# Mutations in an antibody Fv against a DUF3572 domain-containing protein

The target was a DUF3572 domain-containing protein from Kiloniellaceae: MISEKEQAEQLAASALSWIAQDPDRLGRFLAICGVGPAEIRERVGDPAFMGGILDFLLAHEPDLIEFAEWAGVEPSFPMQIRPALPGGEDYHYS

The starting Fv, with its heavy (HC) and light (LC) chains each numbered sequentially, was: VH: EVQLVQSGAELKKPGESLKISCKASGYDLFFDTVVWVRQMPGEGLEWMGSILFLLSSTRYSLSFEGRVTFSVDKSTTTAYLQWSSLKVSDSAIYYCARLKKLSRREIWFDPWGQGTLVTVSS VL: DIVMTQSPSSLSASVGDRVTITCRASQSISNTVNWYQQKPGKAPKVLIYAVDKLESGIPSRFSGSGSGSHFTLTISSLQPEDFATYYCQEIDDNLVATFGQGTKVEIK

The two are predicted to dock like this:
């Protein structure tokens, strides 16, 4: 049994792996987050950065739906789990 | 063309430690999951577990949990399989492979490393 | 815990024969099922992924089918280069994998 924080971190890591498979998705992620590829390597232990990966998905519904299908999760799950990481306190789910 | 290159054959004695490596040639495994597979002499394939480079997060088969350690070096993008104390029964070929996932149900191992022969004998 | 049981454990067949290898899961599954070929001294390579999808570069004489707890690999016309050991594999949603015990195919 893993914590909600661990679940959110694993989901964000899965999302980053999915983003990295497509050059256009990766390019959009880097541009929106204002980071370079080398900076990703330094940041992937930071829970705030991992929350930012989920925010990238949540900001663009077509990406969110495509990712959810790829990962085998409900499209609502990233928003539901987002509060477990820093910066997600304003999200609501039911 | 992605190729996984593993460290060379090892001849060890019981009780010794060992760390073997797996690294992609011309490709960066940073965003990928690497799996480890054992094949004992004359026997089939056994999944040992996996490691996700991004978080160094590991998953072990119940048969191998507590018996081996997976790790990564993010700066060299190298995956490692490690024993703290080898037994004769650890003599086998050990493969690494990349987990490929195109969709929820399209998951397989490709490519595979060439294998590392580990021989443990007194 | 899922156990994948292959049958037969070994077989001998002639060039041109149709060969069928089966893999039974210990319970009904909706997980990914793959088939690998391994020749002596070589790493395994994937033939079929996701039950019935042929990997790029693999001859069309190889096919896969199945659902639930029963899966098959078929070689429609056995060739000399098909002498190898074949493994089924299931992978679940948590990326936990299990291989079958293997089936050795020998050419008569």
């Amino acid at each position: 049994m893993i914590s909600e924080k661990e679940q959110a971190e694993q989901l964000a890591a899965s999302a980053l792996s999915w983003i990295a498979q497509d050059p256009d998705r990766l390019g959009r992620f880097l541009a929106i987050c204002g980071v370079g590829p080398a900076e990703i390597r330094e940041r992937v232990g930071d829970p705030a950065f991992m929350g930012g990966i989920l925010d990238f998905l949540l900001a663009h519904e077509p990406d969110l739906i495509e990712f959810a299908e790829w990962a085998g999760v409900e499209p609502s799950f990233p928003m539901q789990i987002r509060p477990a990481l820093p910066g997600g306190e304003d999200y609501h789910y039911s | 063309e992605v190729q996984l290159v593993q460290s060379g054959a090892e001849l060890k004695k019981p009780g010794e430690s060992l760390k073997i490596s797996c690294k992609a040639s011309g490709y960066d495994l940073f965003f990928d999951t690497v799996v480890w597979v054992r094949q004992m002499p004359g026997e089939g394939l056994e999944w040992m577990g996996s490691i996700l480079f991004l978080l160094s997060s590991t998953r072990y088969s119940l048969s191998f949990e507590g018996r081996v350690t997976f790790s990564v070096d993010k700066s060299t993008t190298t995956a490692y399989l490690q024993w703290s104390s080898l037994k004769v029964s650890d003599s086998a070929i050990y493969y690494c492979a990349r987990l490929k996932k195109l969709s929820r149900r399209e998951i397989w191992f490709d490519p595979w490393g060439q294998g590392t022969l580990v021989t443990v004998s007194s | 815990d899922i156990v994948m049981t292959q049958s037969p454990s070994s077989l001998s067949a002639s060039v041109g024969d149709r060969v069928t290898i089966t893999c039974r899961a210990s319970q009904s599954i909706s997980n990914t099922v793959n088939w690998y070929q391994q020749k002596p001294g070589k790493a395994p390579k994937v033939l079929i992924y996701a039950v019935d999808k042929l990997e790029s570069g693999i001859p069309s004489r190889f096919s896969g089918s199945g659902s639930g707890s029963h899966f098959t690999l078929t070689i429609s016309s056995l060739q000399p280069e098909d002498f190898a050991t074949y493994y089924c594999q299931e992978i679940d949603d948590n990326l936990v994998a299990t291989f079958g015990q293997g089936t050795k195919v020998e050419i008569k």

All structures and outcomes described here were predicted by computation, and none was measured.

1. HC F30Y, in CDR-H1, came out behind the starting design, which served as the reference. The phenylalanine had rested against target R41 and V44. Tyrosine stayed on R41 and hydrogen-bonded to its backbone but left V44, and HC K101 lost its bond to the backbone of target W70. The new polar contact apparently did not repay those losses.

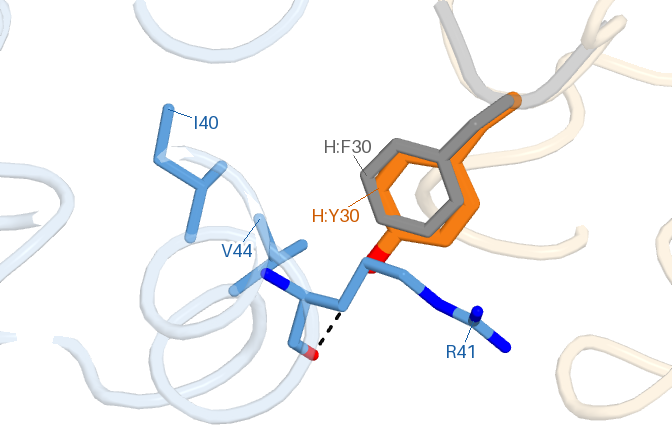
HC F30Y beside target I40, R41 and V44, with the old side chain in gray, the new one in orange and target residues in blue. Here and below, any dashes link polar atoms that lie close in one sampled model; only those that persist from model to model count as bonds in the text.

2. HC F31L in CDR-H1, with HC L54F and L55D in CDR-H2, fell far behind in the prediction. In the reference these positions covered a largely nonpolar helical surface: HC F31 met target L16, A20 and I40, HC L54 met target A13, L16 and V44, and HC L55 met target E9, A13 and M50. The variant could not be placed reliably. An aspartate near target E9 may have been repelled, but no mutation could be singled out.

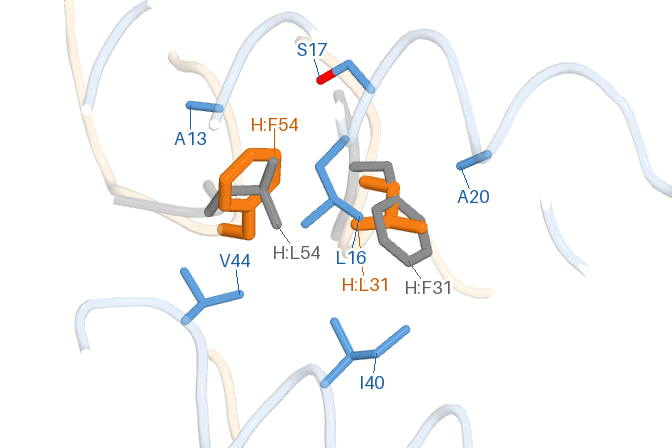
HC L54F and F31L with target A13, L16, S17, A20, I40 and V44.

3. Reversing a CDR-H3 charge with HC K101D put the variant far behind. The lysine had used its backbone to hydrogen-bond to target Q21 and W70, while its side chain lay against W70 and bonded to that residue's backbone. With aspartate, no dependable binding mode emerged. A short carboxylate presumably supplied neither the reach nor the hydrogen-bond donor of lysine.

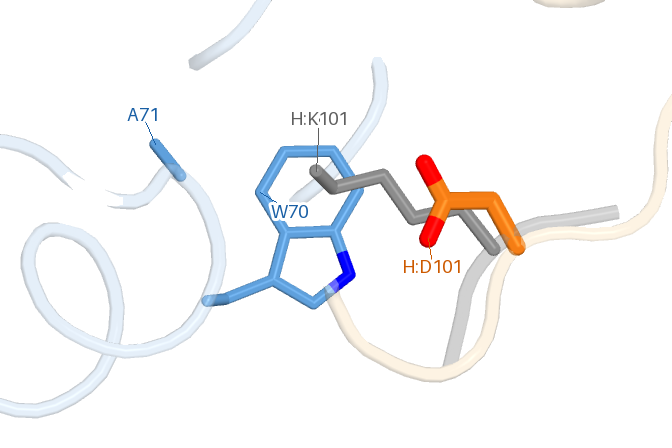
HC K101D next to target W70 and A71.

4. The variant carrying HC D28E in CDR-H1 and HC L52I and L55G in CDR-H2 trailed the reference by a wide margin. The salt bridge from HC D28 to target R41 disappeared, although glutamate kept the charge. Isoleucine lost the light contact of HC L52 with target A13 and S17, and glycine only grazed target V44 where leucine had covered E9, A13 and M50. Any of these losses could have contributed.

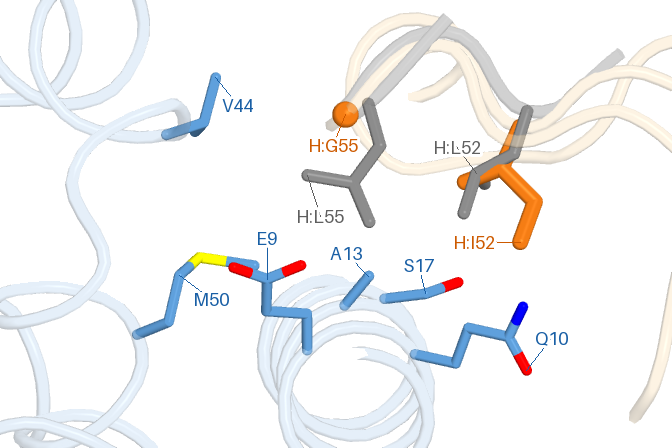
HC L55G and L52I with target E9, Q10, A13, S17, V44 and M50.

5. Together, HC F30L, L55I and K101P came out far behind. They altered contacts in every HC loop, those with target R41 and V44, with E9, A13 and M50, and with Q21 and W70, and the resulting complex was too uncertain to interpret. Proline lacks both a backbone NH and lysine's amine, which made it a plausible but unproven cause.

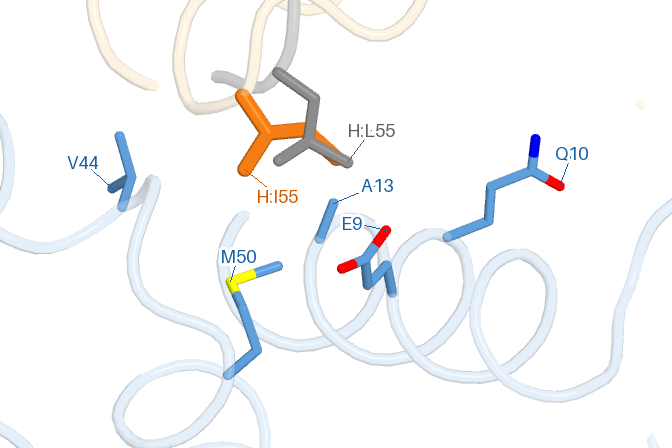
HC L55I among target E9, Q10, A13, V44 and M50.

6. With HC F30W, the design finished behind the reference. Tryptophan kept the contact with target R41 but not with V44, and HC K101 again lost its bond to the target W70 backbone. Tyrosine had shown the same pattern, suggesting that this site accommodated a plain phenyl ring better than a larger aromatic group.

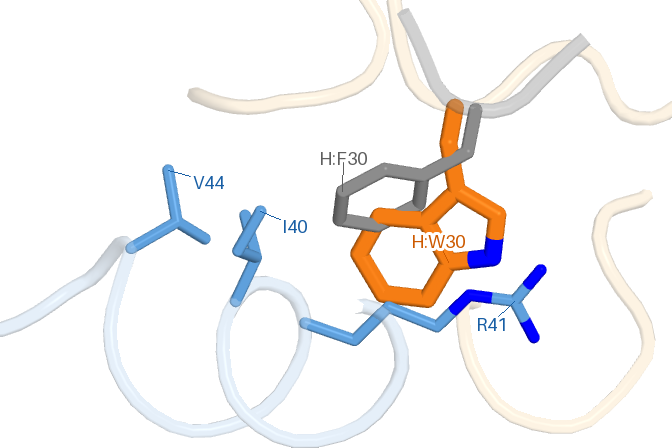
HC F30W beside target I40, R41 and V44.

7. HC L52V, combined with HC K101L and R104W in CDR-H3, landed far behind. In the reference, HC R104 had made a backbone-to-backbone hydrogen bond with target W70 and touched G72 in a target loop, while HC L52 had only brushed the target. The variant had no trustworthy placement. Removing the HC K101 amine may have mattered, though the other mutations confounded that reading.

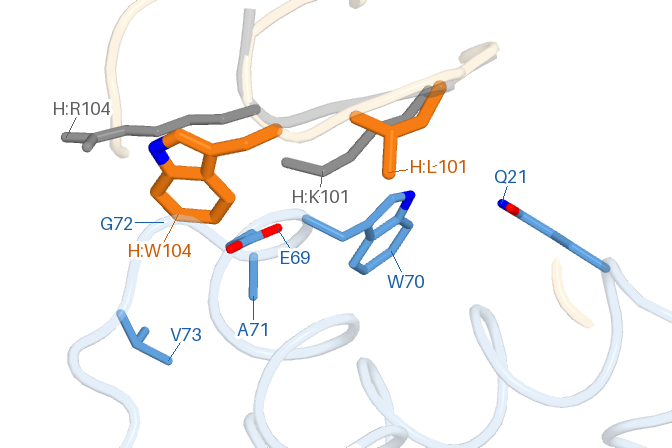
HC R104W and K101L, overlaid on the reference pose, with target Q21, E69, W70, A71, G72 and V73.

8. The prediction placed HC L54E behind the reference. Glutamate retained target V44 and gained a hydrogen bond to S17, but gave up leucine's contacts with A13 and L16. Its neighbour HC L55 also came away from target E9. A charge on this mostly nonpolar patch probably cost more in desolvation than the hydrogen bond returned.

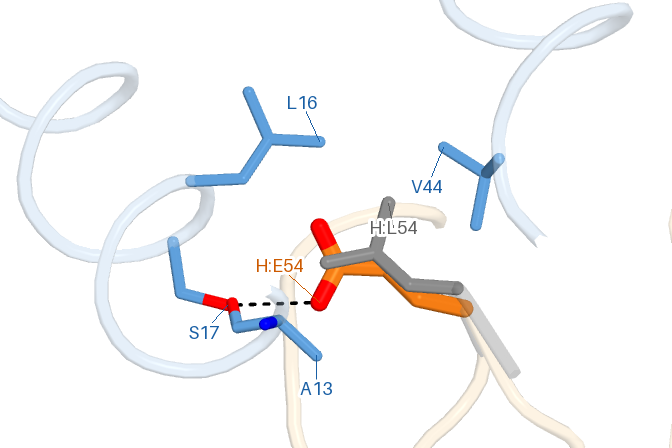
HC L54E with target A13, L16, S17 and V44.

9. On its own, HC K101S dropped far behind. Lysine's interactions with target Q21 and W70 gave way to a complex with no reliable orientation. Since serine is neutral, the earlier aspartate result was unlikely to reflect added negative charge alone. The site seemed to need lysine's length, its amine, or both.

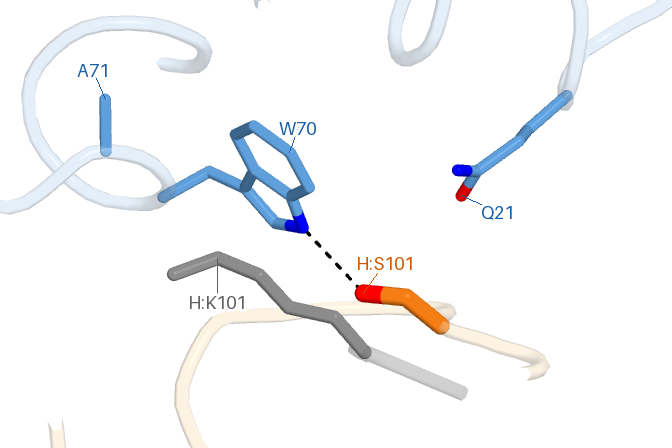
HC K101S near target Q21, W70 and A71.

10. HC L54I, HC F109Y in CDR-H3 and LC D93E in CDR-L3 came out about level with the reference and were not kept. Isoleucine held target L16 and V44 but not A13, and HC L55 shifted from target E9 to Q10. Neither CDR3 position contacted the target consistently, before or after. Position 54 appeared to tolerate another aliphatic residue of the same size.

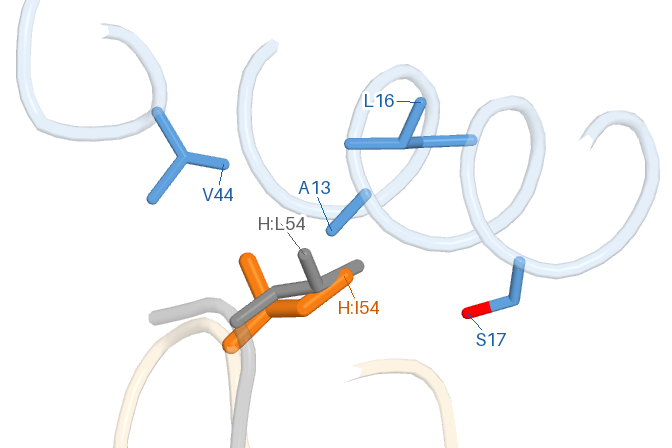
HC L54I with target A13, L16, S17 and V44.

11. Combining HC F31D with HC L102Y and R104T in CDR-H3 left the variant far behind. The HC F31 ring had covered target L16, A20 and I40, whereas HC L102 had only skimmed target W70 and HC R104 had met target W70 and G72. No credible arrangement was found for the new residues. Aspartate looked ill suited to the ring's hydrophobic site, but its effect was not isolated.

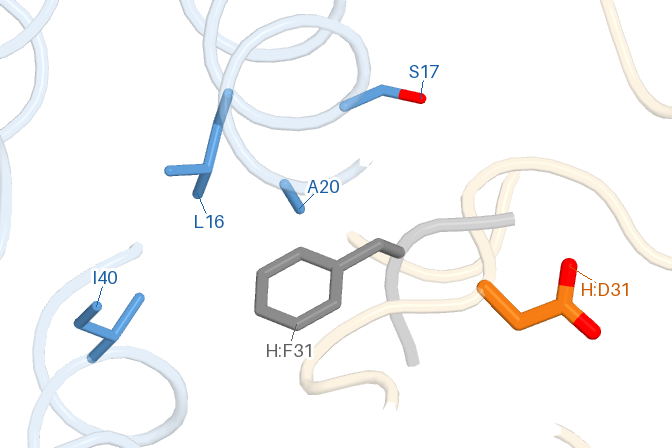
HC F31D with target L16, S17, A20 and I40.

12. HC R104A roughly tied with the reference, which stayed in place. Alanine lost the contact with target G72 but preserved the backbone-to-backbone hydrogen bond with W70. Such a bond needs no particular side chain, and the arginine's length and charge seemed to add little.

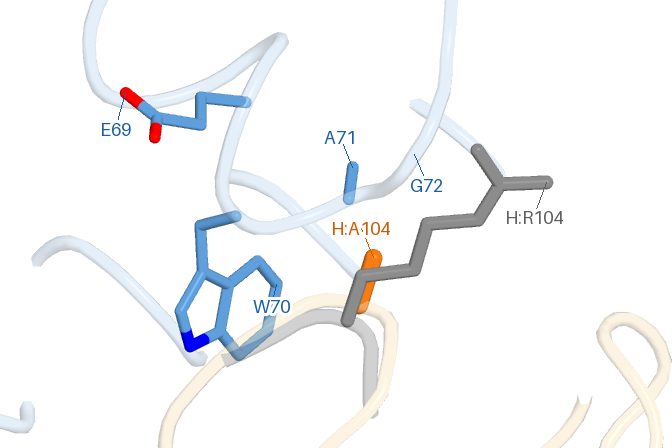
HC R104A beside target E69, W70, A71 and G72.

13. In CDR-H1, HC D32Y came out behind. The aspartate had made no persistent contact, while tyrosine reached target Q21. HC L55 also picked up target Q10, and HC T77 hydrogen-bonded to target R41. However, the HC K101 backbone lost its bond to target Q21, so the ring may have disturbed an arrangement worth more than the added contacts.

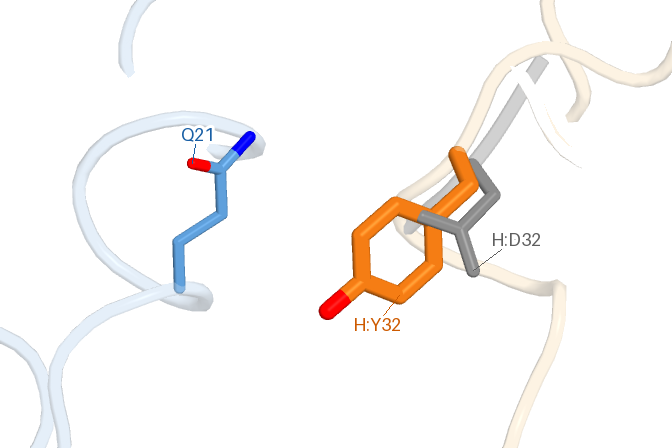
HC D32Y next to target Q21.

14. HC L54K ended far behind in the prediction. Lysine kept leucine's contacts with target A13, L16 and V44 and added hydrogen bonds to S17 and the A13 backbone. Meanwhile HC L55 exchanged target E9 for V44, and HC K101 lost its bond to the target W70 backbone. Both charges had now fared poorly at position 54, which pointed to a penalty for burying either.

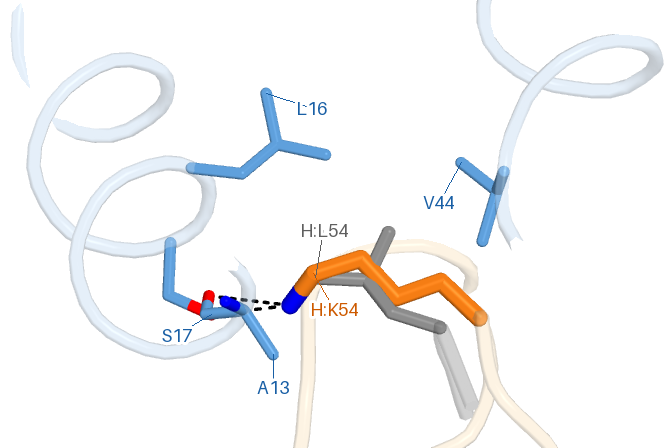
HC L54K with target A13, L16, S17 and V44.

15. HC F31Y came out ahead and became the reference. Like phenylalanine, tyrosine lay against target L16, A20 and I40, with its backbone hydrogen-bonded to S17. Keeping the ring presumably preserved the hydrophobic fit, but the unchanged contacts did not explain the gain.

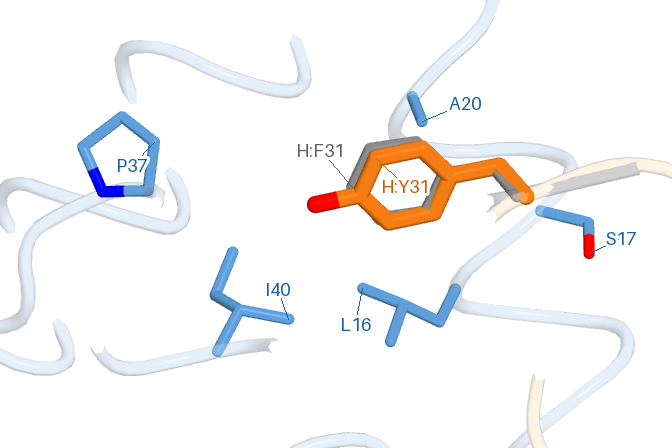
HC F31Y among target L16, S17, A20, P37 and I40.

16. Added to that reference, HC L52F, L54I and K100Q moved the design ahead, and all were carried forward. Where HC L52 had only brushed target A13 and S17, phenylalanine settled against A13, S14 and S17. HC I54 kept target A13, L16 and V44 and added S17, while HC L55 moved from target E9 to Q10. HC position 100, in CDR-H3, had no lasting contact in either form. Fuller coverage of the helix was a reasonable explanation, although no single mutation could be credited.

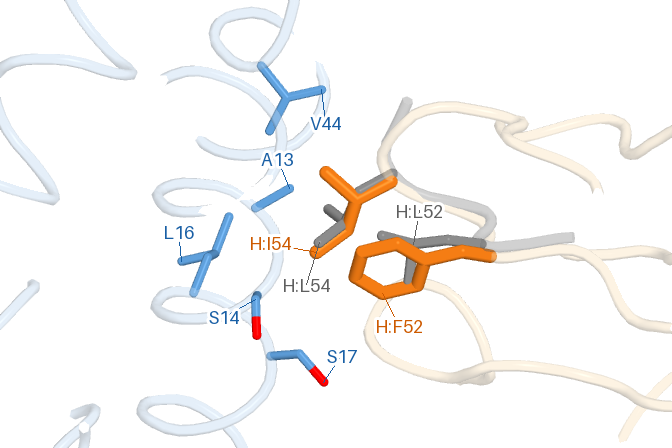
HC L54I and L52F with target A13, S14, L16, S17 and V44.

17. HC F30K, L55M and L102Y fell far behind the updated reference and were discarded. The original residues had contacted target R41 and V44, Q10 and A13, and, faintly, W70, respectively. The variant's position on the target was unresolved. Lysine in place of a ring beside the positive target R41 may have been unfavorable, but the other mutations could also have been responsible.

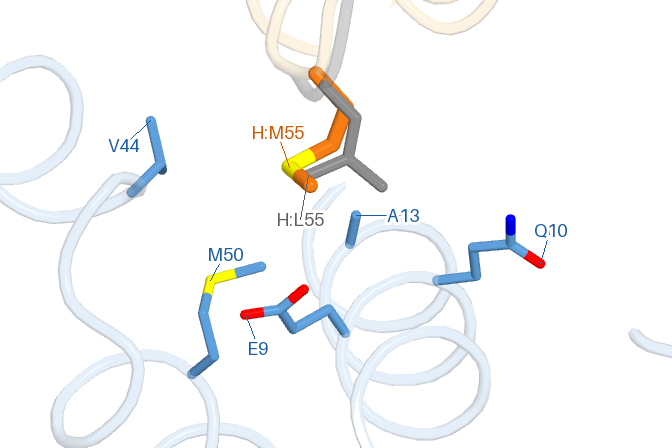
HC L55M, overlaid on the reference pose, with target E9, Q10, A13, V44 and M50.

The best design carried HC F31Y, L52F, L54I and K100Q, and came out far ahead of the start, with a confidently predicted interface: VH: EVQLVQSGAELKKPGESLKISCKASGYDLFYDTVVWVRQMPGEGLEWMGSIFFILSSTRYSLSFEGRVTFSVDKSTTTAYLQWSSLKVSDSAIYYCARLQKLSRREIWFDPWGQGTLVTVSS VL: DIVMTQSPSSLSASVGDRVTITCRASQSISNTVNWYQQKPGKAPKVLIYAVDKLESGIPSRFSGSGSGSHFTLTISSLQPEDFATYYCQEIDDNLVATFGQGTKVEIK

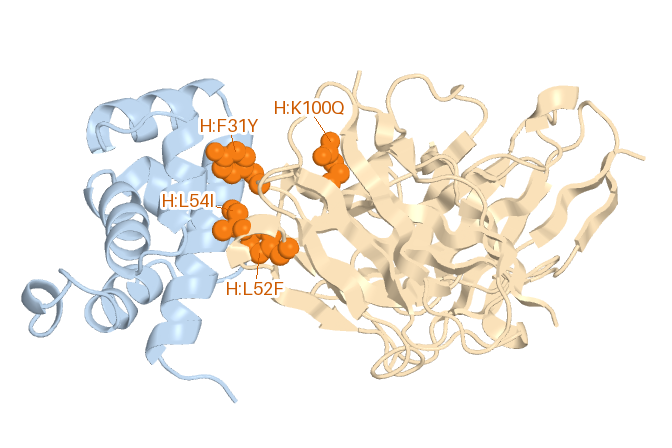
The final complex, with the target in pale blue, the binder in pale orange and the side chains that differ from the start as orange spheres.

Overall, the predictions favored aromatic and aliphatic side chains from CDR-H1 and CDR-H2 across the target's helices. Phenylalanine suited HC position 30, against target R41 and V44, and tyrosine suited HC position 31, over target L16, A20 and I40. HC position 54 accepted leucine or isoleucine against target L16 and V44. In the best design it was flanked by HC F52 and L55 around target A13, although neither position was varied alone.

The clearest polar preference was for lysine at HC position 101, lying against target W70 and hydrogen-bonded to it. The final model also held target R41 through a salt bridge from HC D28 and a hydrogen bond from the backbone of framework residue HC K74. The HC R104 side chain appeared dispensable.

The predictions disfavored a charge at HC position 54, a larger ring at 30, tyrosine at 32 and a short replacement for the lysine at 101. Extra hydrogen bonds were no guarantee of better predicted binding when they came with a charge on the nonpolar patch or with the loss of existing contacts.